Target, a TonB C-terminal domain-containing protein from Sphingomonadales: MPRTSQSPAAEAPQAYGPAFTPAPGDTPQIAGSGPNGEPLYAARWYRRPYDDELAGYLSTAQGPGWGLIDCRTAPDFRVEDCVVVGESPRGSGLGKAVQAAAWQFKVRPPQRGGRPMVGEWVRIRIDYQLRPRANRFEG

Starting nanobody, numbered sequentially along the chain: QVQLQESGGGLVQAGGSLRLSCAVSGITVSDNFVYWYRQAPGKQRELVAIIADNGRTHYADSAKGRFTISRDNTKNTVYLQMDNLKPEDTAVYYCNAPVNGRLYWGQGTQVTVSS

Here is the predicted structure of the unmutated complex.
């Protein structure tokens, strides 16, 4: 059963890029860039995808593991133009599966100066774990 | 422009079979995920089957053992073979593809299974 988990697979850096001094409410840039050198931000969920929205997609890949995509934010909390930027295990297909599921994602656009910056690029990570035993708890 | 066109629906008696086709243009089926969903009157849309770009498949529990999703890459077409049909399978069946974070749907094809 896939989950959007806080477990130890959080691999994407959260460091500010070399761009500007952010205000306290601003979404920080992260290391890396979008496909054409655009500033890149960590994704913030408007609504986390439900497990049943992901399970069919992730089950087509050779998990467990994670997929990592970069997407352009779009109106109504959507993302577009997603590209696969990583996966583990390599060759698993998890990146493509996450990319295929991304039409269901609801992601807040990055903010700067209190304004949403629709059109800016975000990095999204989805962790896939096999269905845990009944005594495992996700809070 | 991505377009999906379903065909092959109709009226069939319980225990019978139908094959649905989804002709796809604007994308290559072997580079993308393609799904079948269905919606019965007054019910929520439900997933039936997925074929991933790598050819691996997934089936909802209601479809396992009776339905088979497949594709013909030379015709850029995805199929849903439906065997041992039951009245509960009566629905409009939609072929779907997610492209660039957007989901494209076909117009749907009606499947009606009589007892």
């Amino acid at each position: 059963m896939p989950r959007t988990s806080q477990s130890p697979a959080a691999e994407a850096p959260q460091a500010y890029g070399p761009a500007f001094t952010p205000a306290p409410g601003d979404t920080p840039q992260i290391a890396g860039s979008g496909p054409n050198g655009e500033p890149l931000y960590a994704a913030r969920w408007y609504r986390r995808p439900y497990d049943d929205e992901l399970a069919g997609y992730l089950s087509t890949a050779q998990g467990p593991g994670w997929g990592l995509i970069d997407c352009r934010t779009a109106p109504d909390f959507r993302v577009e133009d997603c590209v696969v930027v990583g996966e583990s295990p390599r060759g698993s297909g998890l990146g493509k599966a996450v990319q295929a599921a991304a039409w269901q994602f609801k992601v807040r656009p990055p903010q700067r100066g209190g304004r949403p910056m629709v059109g800016e690029w975000v990095r999204i990570r989805i962790d896939y774990q096999l269905r845990p035993r009944a005594n495992r708890f996700e809070g | 422009q991505v377009q999906l066109q379903e065909s092959g629906g109709g009226l069939v008696q319980a225990g019978g079979s139908l094959r649905l086709s989804c002709a796809v243009s604007g994308i290559t089926v072997s580079d993308n995920f393609v799904y079948w969903y269905r919606q019965a009157p007054g019910k929520q849309r439900e997933l039936v089957a997925i074929i991933a770009d790598n050819g691996r498949t997934h089936y909802a529990d209601s479809a396992k053992g009776r339905f088979t999703i497949s594709r013909d890459n030379t015709k850029n077409t995805v199929y849903l073979q439906m065997d041992n049909l039951k009245p509960e399978d009566t629905a409009v069946y939609y072929c779907n593809a997610p492209v660039n974070g957007r989901l494209y749907w076909g117009q749907g094809t009606q499947v009606t299974v009589s007892s």

All structures and outcomes described here are computed predictions, not measurements.

## Design 1: F33→E/N54→S/R56→D

With F33→E/N54→S/R56→D, the nanobody is predicted to bind far worse. Originally, F33 in its CDR1 loop rests against target Y57, T60, K96, A97 and A100, while N54 and R56 in CDR2 hydrogen-bond to the target's T60 backbone. The variant cannot be placed reliably. Burying a carboxylate where a ring sat is plausibly costly, but any of the mutations could contribute. The starting sequence remains the working design.

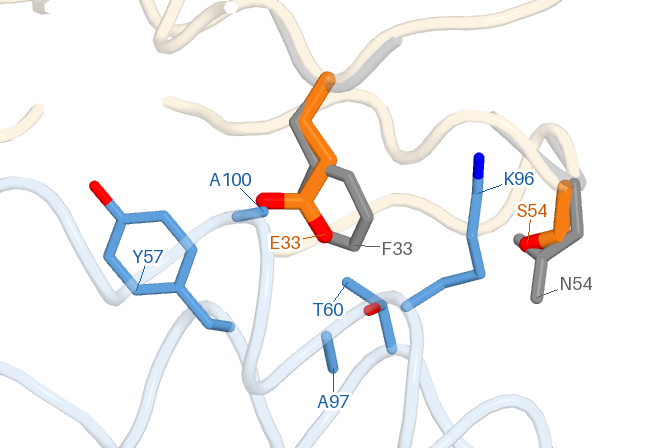
F33→E/N54→S overlaid on the earlier pose, with old side chains gray, new ones orange, and target Y57, T60, K96, A97 and A100 blue. The close-ups each come from a single predicted structure, whose polar contacts are dashed; the text counts only contacts that most of the models share.

## Design 2: N54→G/N100→D/L103→R

Predicted affinity falls sharply with N54→G/N100→D/L103→R. In the working design's CDR3, N100 forms a backbone hydrogen bond with target D81, and L103 lies against target W103. No dependable pose emerges, so repulsion between the new aspartate and D81 is only one possible cause.

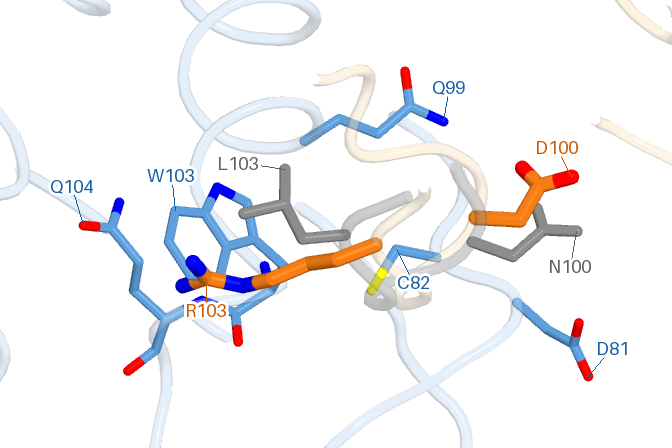
N100→D/L103→R superimposed on the earlier pose, near target D81 and W103.

## Design 3: N54→D

N54→D alone gives a large predicted loss. Asparagine can donate a hydrogen bond to the backbone of target T60, whereas the similarly shaped aspartate is charged and has no side-chain donor. That may explain why the model finds no convincing placement.

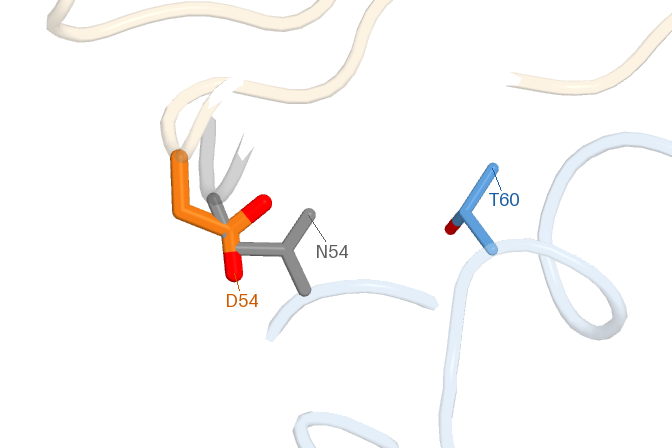
N54→D beside target T60.

## Design 4: N54→G/H58→Y/N100→D/L103→K

Predicted binding is greatly reduced by N54→G/H58→Y/N100→D/L103→K. Binder H58 had touched target G56 and hydrogen-bonded to S59, and the other mutations alter partners of target T60, D81 and W103. With the new arrangement uncertain, the loss cannot be traced to one position.

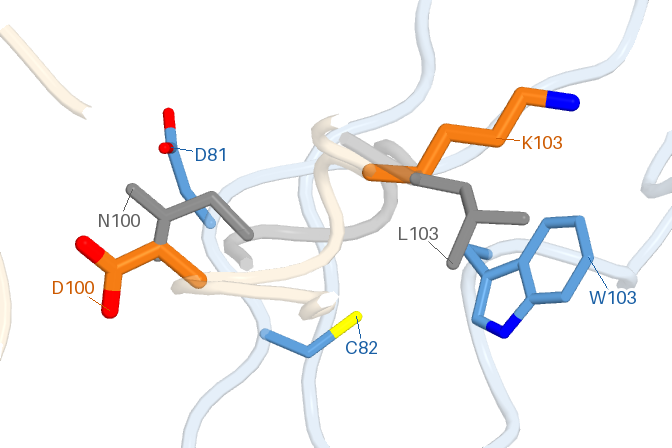
N100→D/L103→K with target D81, C82 and W103.

## Design 5: D53→E/N100→K/G101→I

The D53→E/N100→K/G101→I variant is predicted to bind much worse. Beforehand, binder D53 forms a salt bridge with target K96, N100 meets target D81, and G101 grazes target V79, A102 and W103. Glutamate might misalign the bridge, or isoleucine might crowd the loop, but there is no trustworthy pose to check.

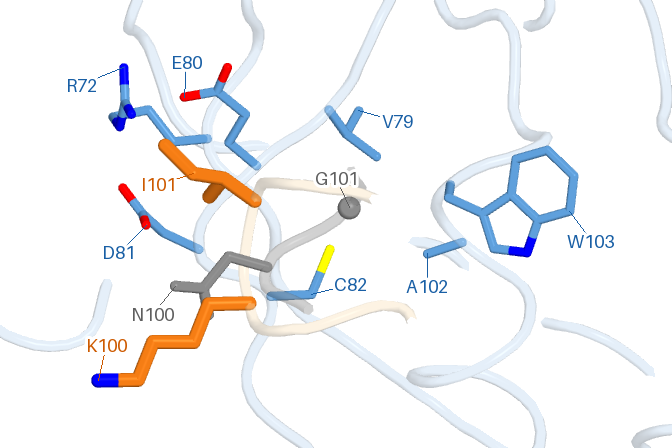
N100→K/G101→I laid over the earlier pose, near target V79, D81, A102 and W103.

## Design 6: F33→V/R56→K/L103→G

A large predicted loss follows F33→V/R56→K/L103→G. The mutations shrink the side chains facing target Y57, T60 and W103, respectively. Lost nonpolar packing is a reasonable inference, although the variant's position on the target is unresolved.

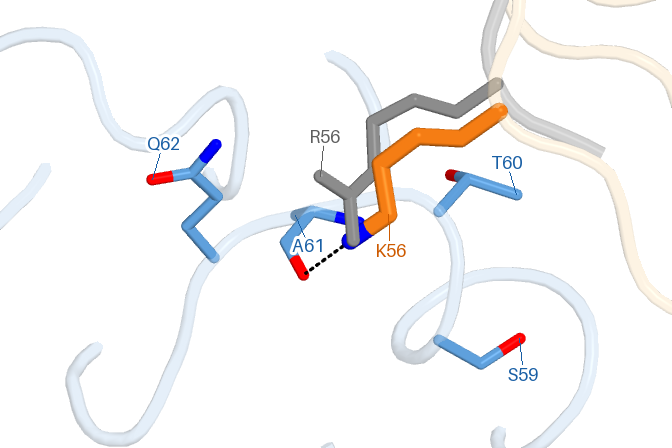
R56→K beside target S59, T60, A61 and Q62.

## Design 7: P98→R

With P98→R, predicted affinity falls steeply. The compact CDR3 proline sits against target A100 and W103, and the arginine variant has no reliable pose. A long, charged side chain probably fits this nonpolar spot poorly, and the loop may also miss proline's rigidity.

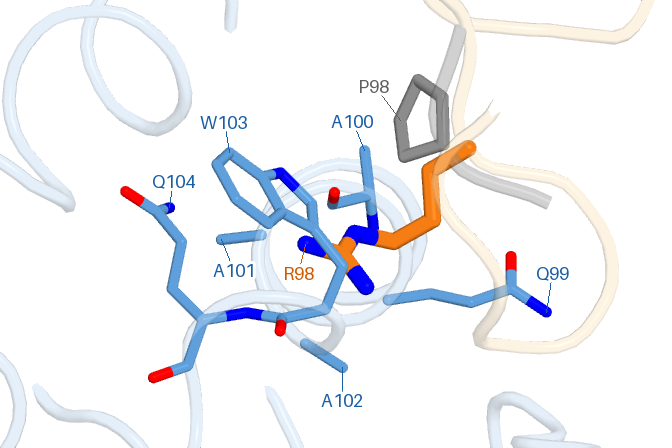
P98→R overlaid on the earlier pose, near target A100 and W103.

## Design 8: T28→S/N100→G/L103→I

Predicted binding is improved by T28→S/N100→G/L103→I. Binder G100 gives up asparagine's packing on target D81, but keeps the backbone hydrogen bond and adds another to target C82. Glycine's flexibility may let the main chains pair more comfortably. I103 meets target W103 as leucine did, and position 28 makes no consistent contact before or after. No mutation can be credited alone, and all three enter the working design.

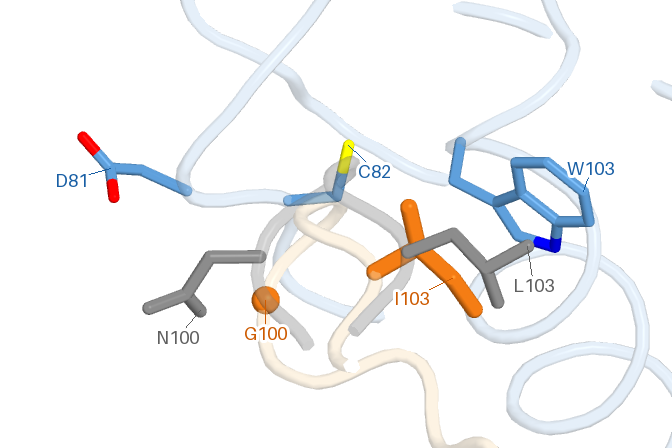
N100→G/L103→I with target D81, C82 and W103.

## Design 9: N54→P

N54→P brings a large predicted loss. Binder N54 only brushes target T60 in the working design, and proline has no lasting contact. Farther away, binder F33 loses its packing on target Y57, and binder Y35 its hydrogen bond to the target's A100 backbone. This suggests that proline distorts CDR2 and shifts how the nanobody sits.

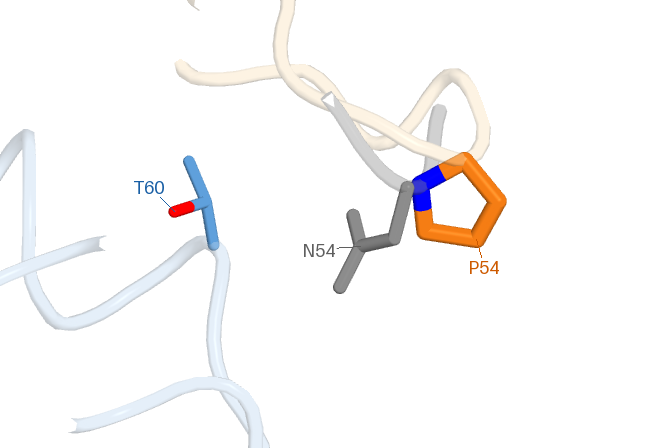
N54→P near target T60.

## Design 10: Y35→I/R56→K/H58→Y/I103→F

Together, Y35→I/R56→K/H58→Y/I103→F give a predicted gain and are carried forward. Binder I35, K56 and Y58 still pack against target Y57, T60 and G56, respectively, but lack their predecessors' hydrogen bonds. F103 reaches target A102 as well as W103, while G100 loses its backbone bonds to target D81 and C82. Better nonpolar fit might compensate, but the contacts do not clearly explain the gain.

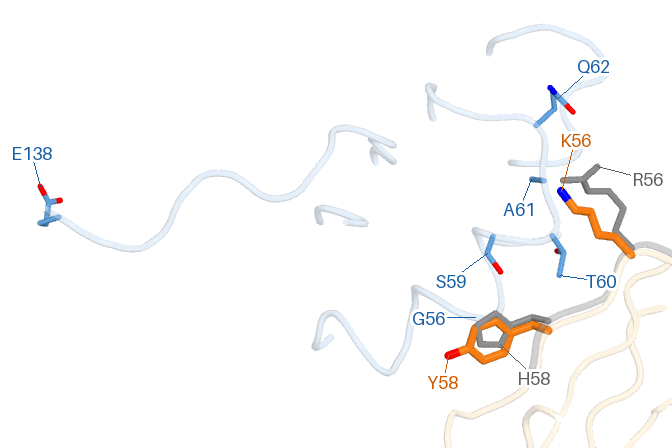
R56→K/H58→Y near target G56, S59 and T60.

## Design 11: F103→I

Predicted affinity rises with F103→I, which joins the working design. Isoleucine keeps the packing on target W103 while easing away from A102. Binder G100 regains its backbone bonds to target D81 and C82, and binder R102 now rests on target E80.

The bulkier ring may have held CDR3 away from this stretch. The reversal also implies that design 10 owed its predicted gain to its other mutations: a favorable combination can hide an unfavorable member.

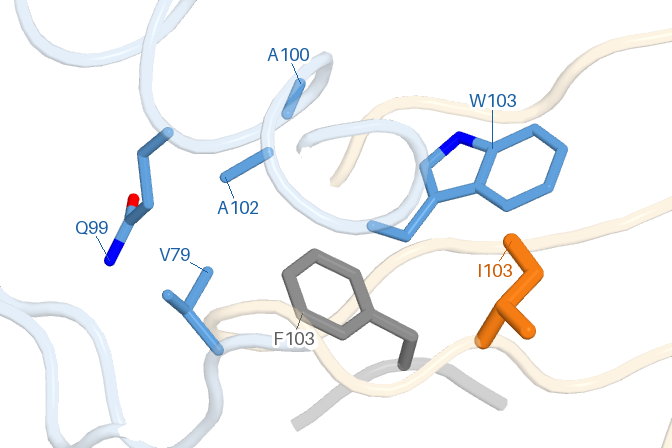
F103→I with target V79, A102 and W103.

## Design 12: K56→S/G100→S/G101→D/I103→E

The nanobody is predicted to bind worse with K56→S/G100→S/G101→D/I103→E. Its S56 adds a hydrogen bond to the target's T60 backbone, and E103 still touches target W103. However, position 100 loses its backbone pairing, and R102 loses its packing and salt bridge with target E80, though it also escapes the like charge of target R72. The added acids may push CDR3 away from the acidic E80 and D81.

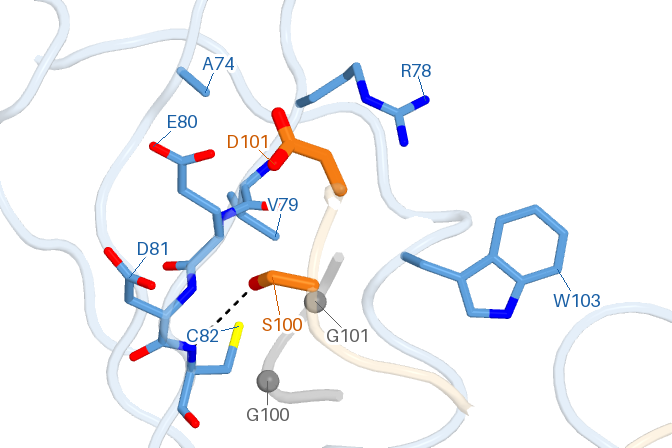
G100→S/G101→D near target E80, D81 and C82.

## Design 13: K56→R

K56→R leaves predicted binding essentially unchanged. Both side chains lie against target T60, and arginine restores a hydrogen bond to its backbone. Such a bond may add little when it merely replaces one with water. The working design keeps lysine.

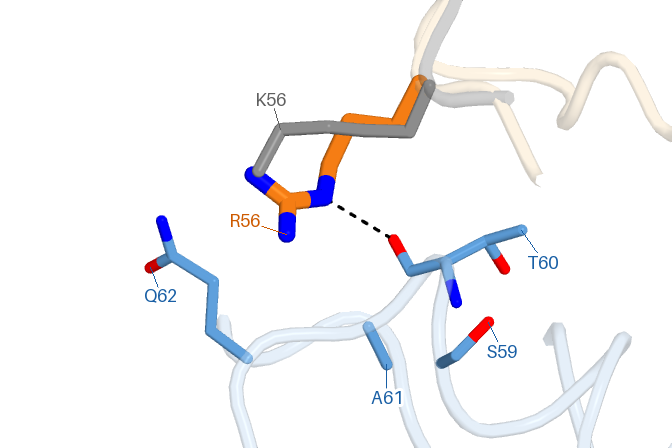
K56→R beside target S59, T60, A61 and Q62.

## Design 14: P98→R/G100→Q/R102→Y

Predicted affinity drops heavily with P98→R/G100→Q/R102→Y. These mutations replace the proline against target A100 and W103, the glycine paired with target D81 and C82, and the arginine bridging to target E80. No credible pose results. P98→R could be enough, given design 7, but is not isolated here.

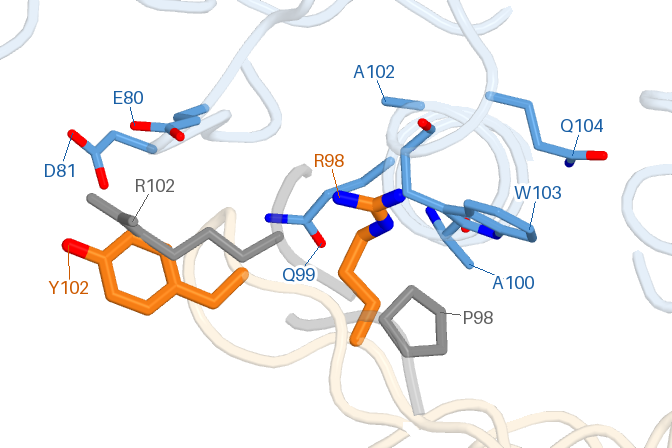
P98→R/R102→Y superimposed on the earlier pose, near target E80, A100 and W103.

## Design 15: K56→I/G100→V/G101→S/R102→K

K56→I/G100→V/G101→S/R102→K produces a predicted loss. Binder I56 still touches target T60, and V100 keeps the backbone pairing while packing against target D81, so that pairing does not require glycine. S101 gains packing on target C82 and A102 and a hydrogen bond to the Q99 backbone. K102, however, loses arginine's hold on target E80. That may outweigh the additions, although the contacts alone do not settle it.

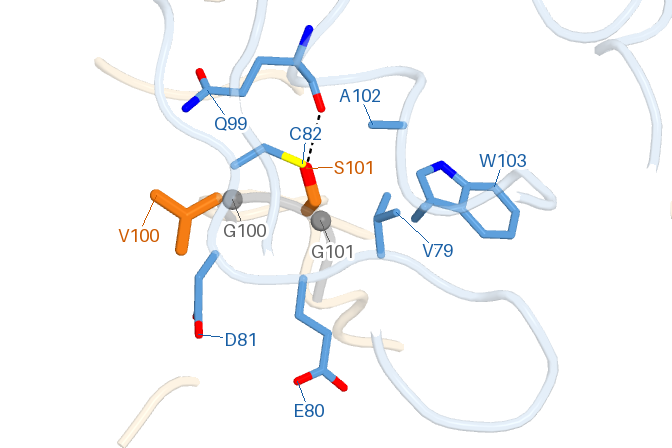
G100→V/G101→S with target D81, C82, Q99 and A102.

## Design 16: F33→V

With F33→V alone, predicted binding is greatly reduced. Phenylalanine spans target Y57, K96, A97 and A100, whereas valine reaches only A100. Being hydrophobic is apparently insufficient here without the size to cover the patch.

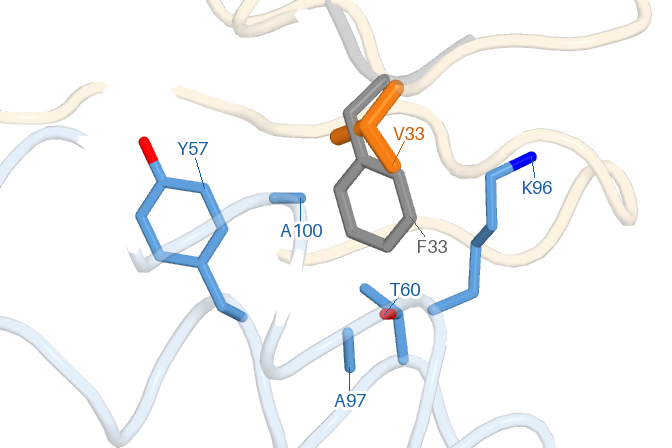
F33→V among target Y57, T60, K96, A97 and A100.

## Design 17: N54→Q

Predicted affinity stays about level with N54→Q. Glutamine preserves the hydrogen bond to the backbone of target T60. Alongside the aspartate and proline results, this suggests that a neutral amide matters more than its exact length. The working design retains asparagine.

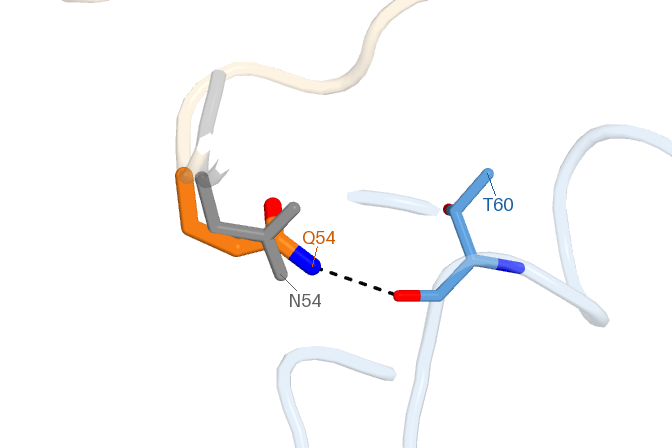
N54→Q beside target T60.

## The resulting nanobody

Design 11 is the best overall and is predicted to bind far better than the start. It carries T28→S/Y35→I/R56→K/H58→Y/N100→G/L103→I.

Final sequence: QVQLQESGGGLVQAGGSLRLSCAVSGISVSDNFVIWYRQAPGKQRELVAIIADNGKTYYADSAKGRFTISRDNTKNTVYLQMDNLKPEDTAVYYCNAPVGGRIYWGQGTQVTVSS

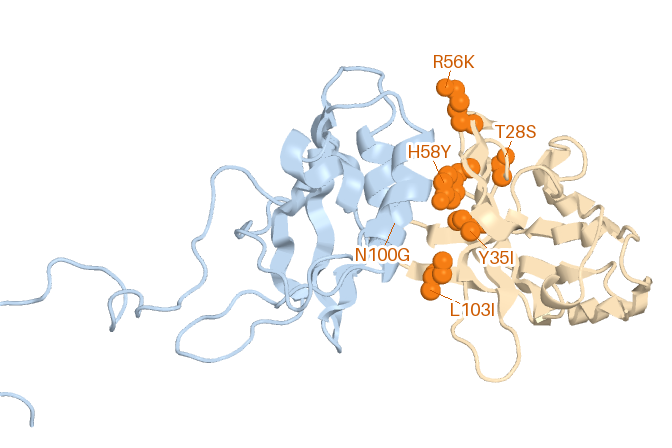
The final complex, with the target pale blue, the binder pale orange and side chains that differ from the start as orange spheres.

## What this target wants

The predictions favor nonpolar packing across the target's helices: a large ring at binder position 33, compact proline at 98, and isoleucine over phenylalanine at 103. Binder I35, I50, A52 and Y58 cover target G56, Y57 and T60. The nanobody's framework residues Y37 and W105 also meet target W103, with Y37 hydrogen-bonding to target Y57, though neither is tested by mutation.

Around this core, the favored design keeps salt bridges from binder D53 to target K96 and from binder R102 to target E80. It has glycines at 100 and 101, with G100 pairing with the backbone of target D81 and C82. Binder position 54 accepts asparagine or glutamine, and 56 lysine or arginine.

The predictions argue against shrinking F33 to valine, placing aspartate or proline at 54, or putting arginine at 98. They also disfavor added acids in CDR3 and replacement of R102, although that evidence comes only from combined mutations.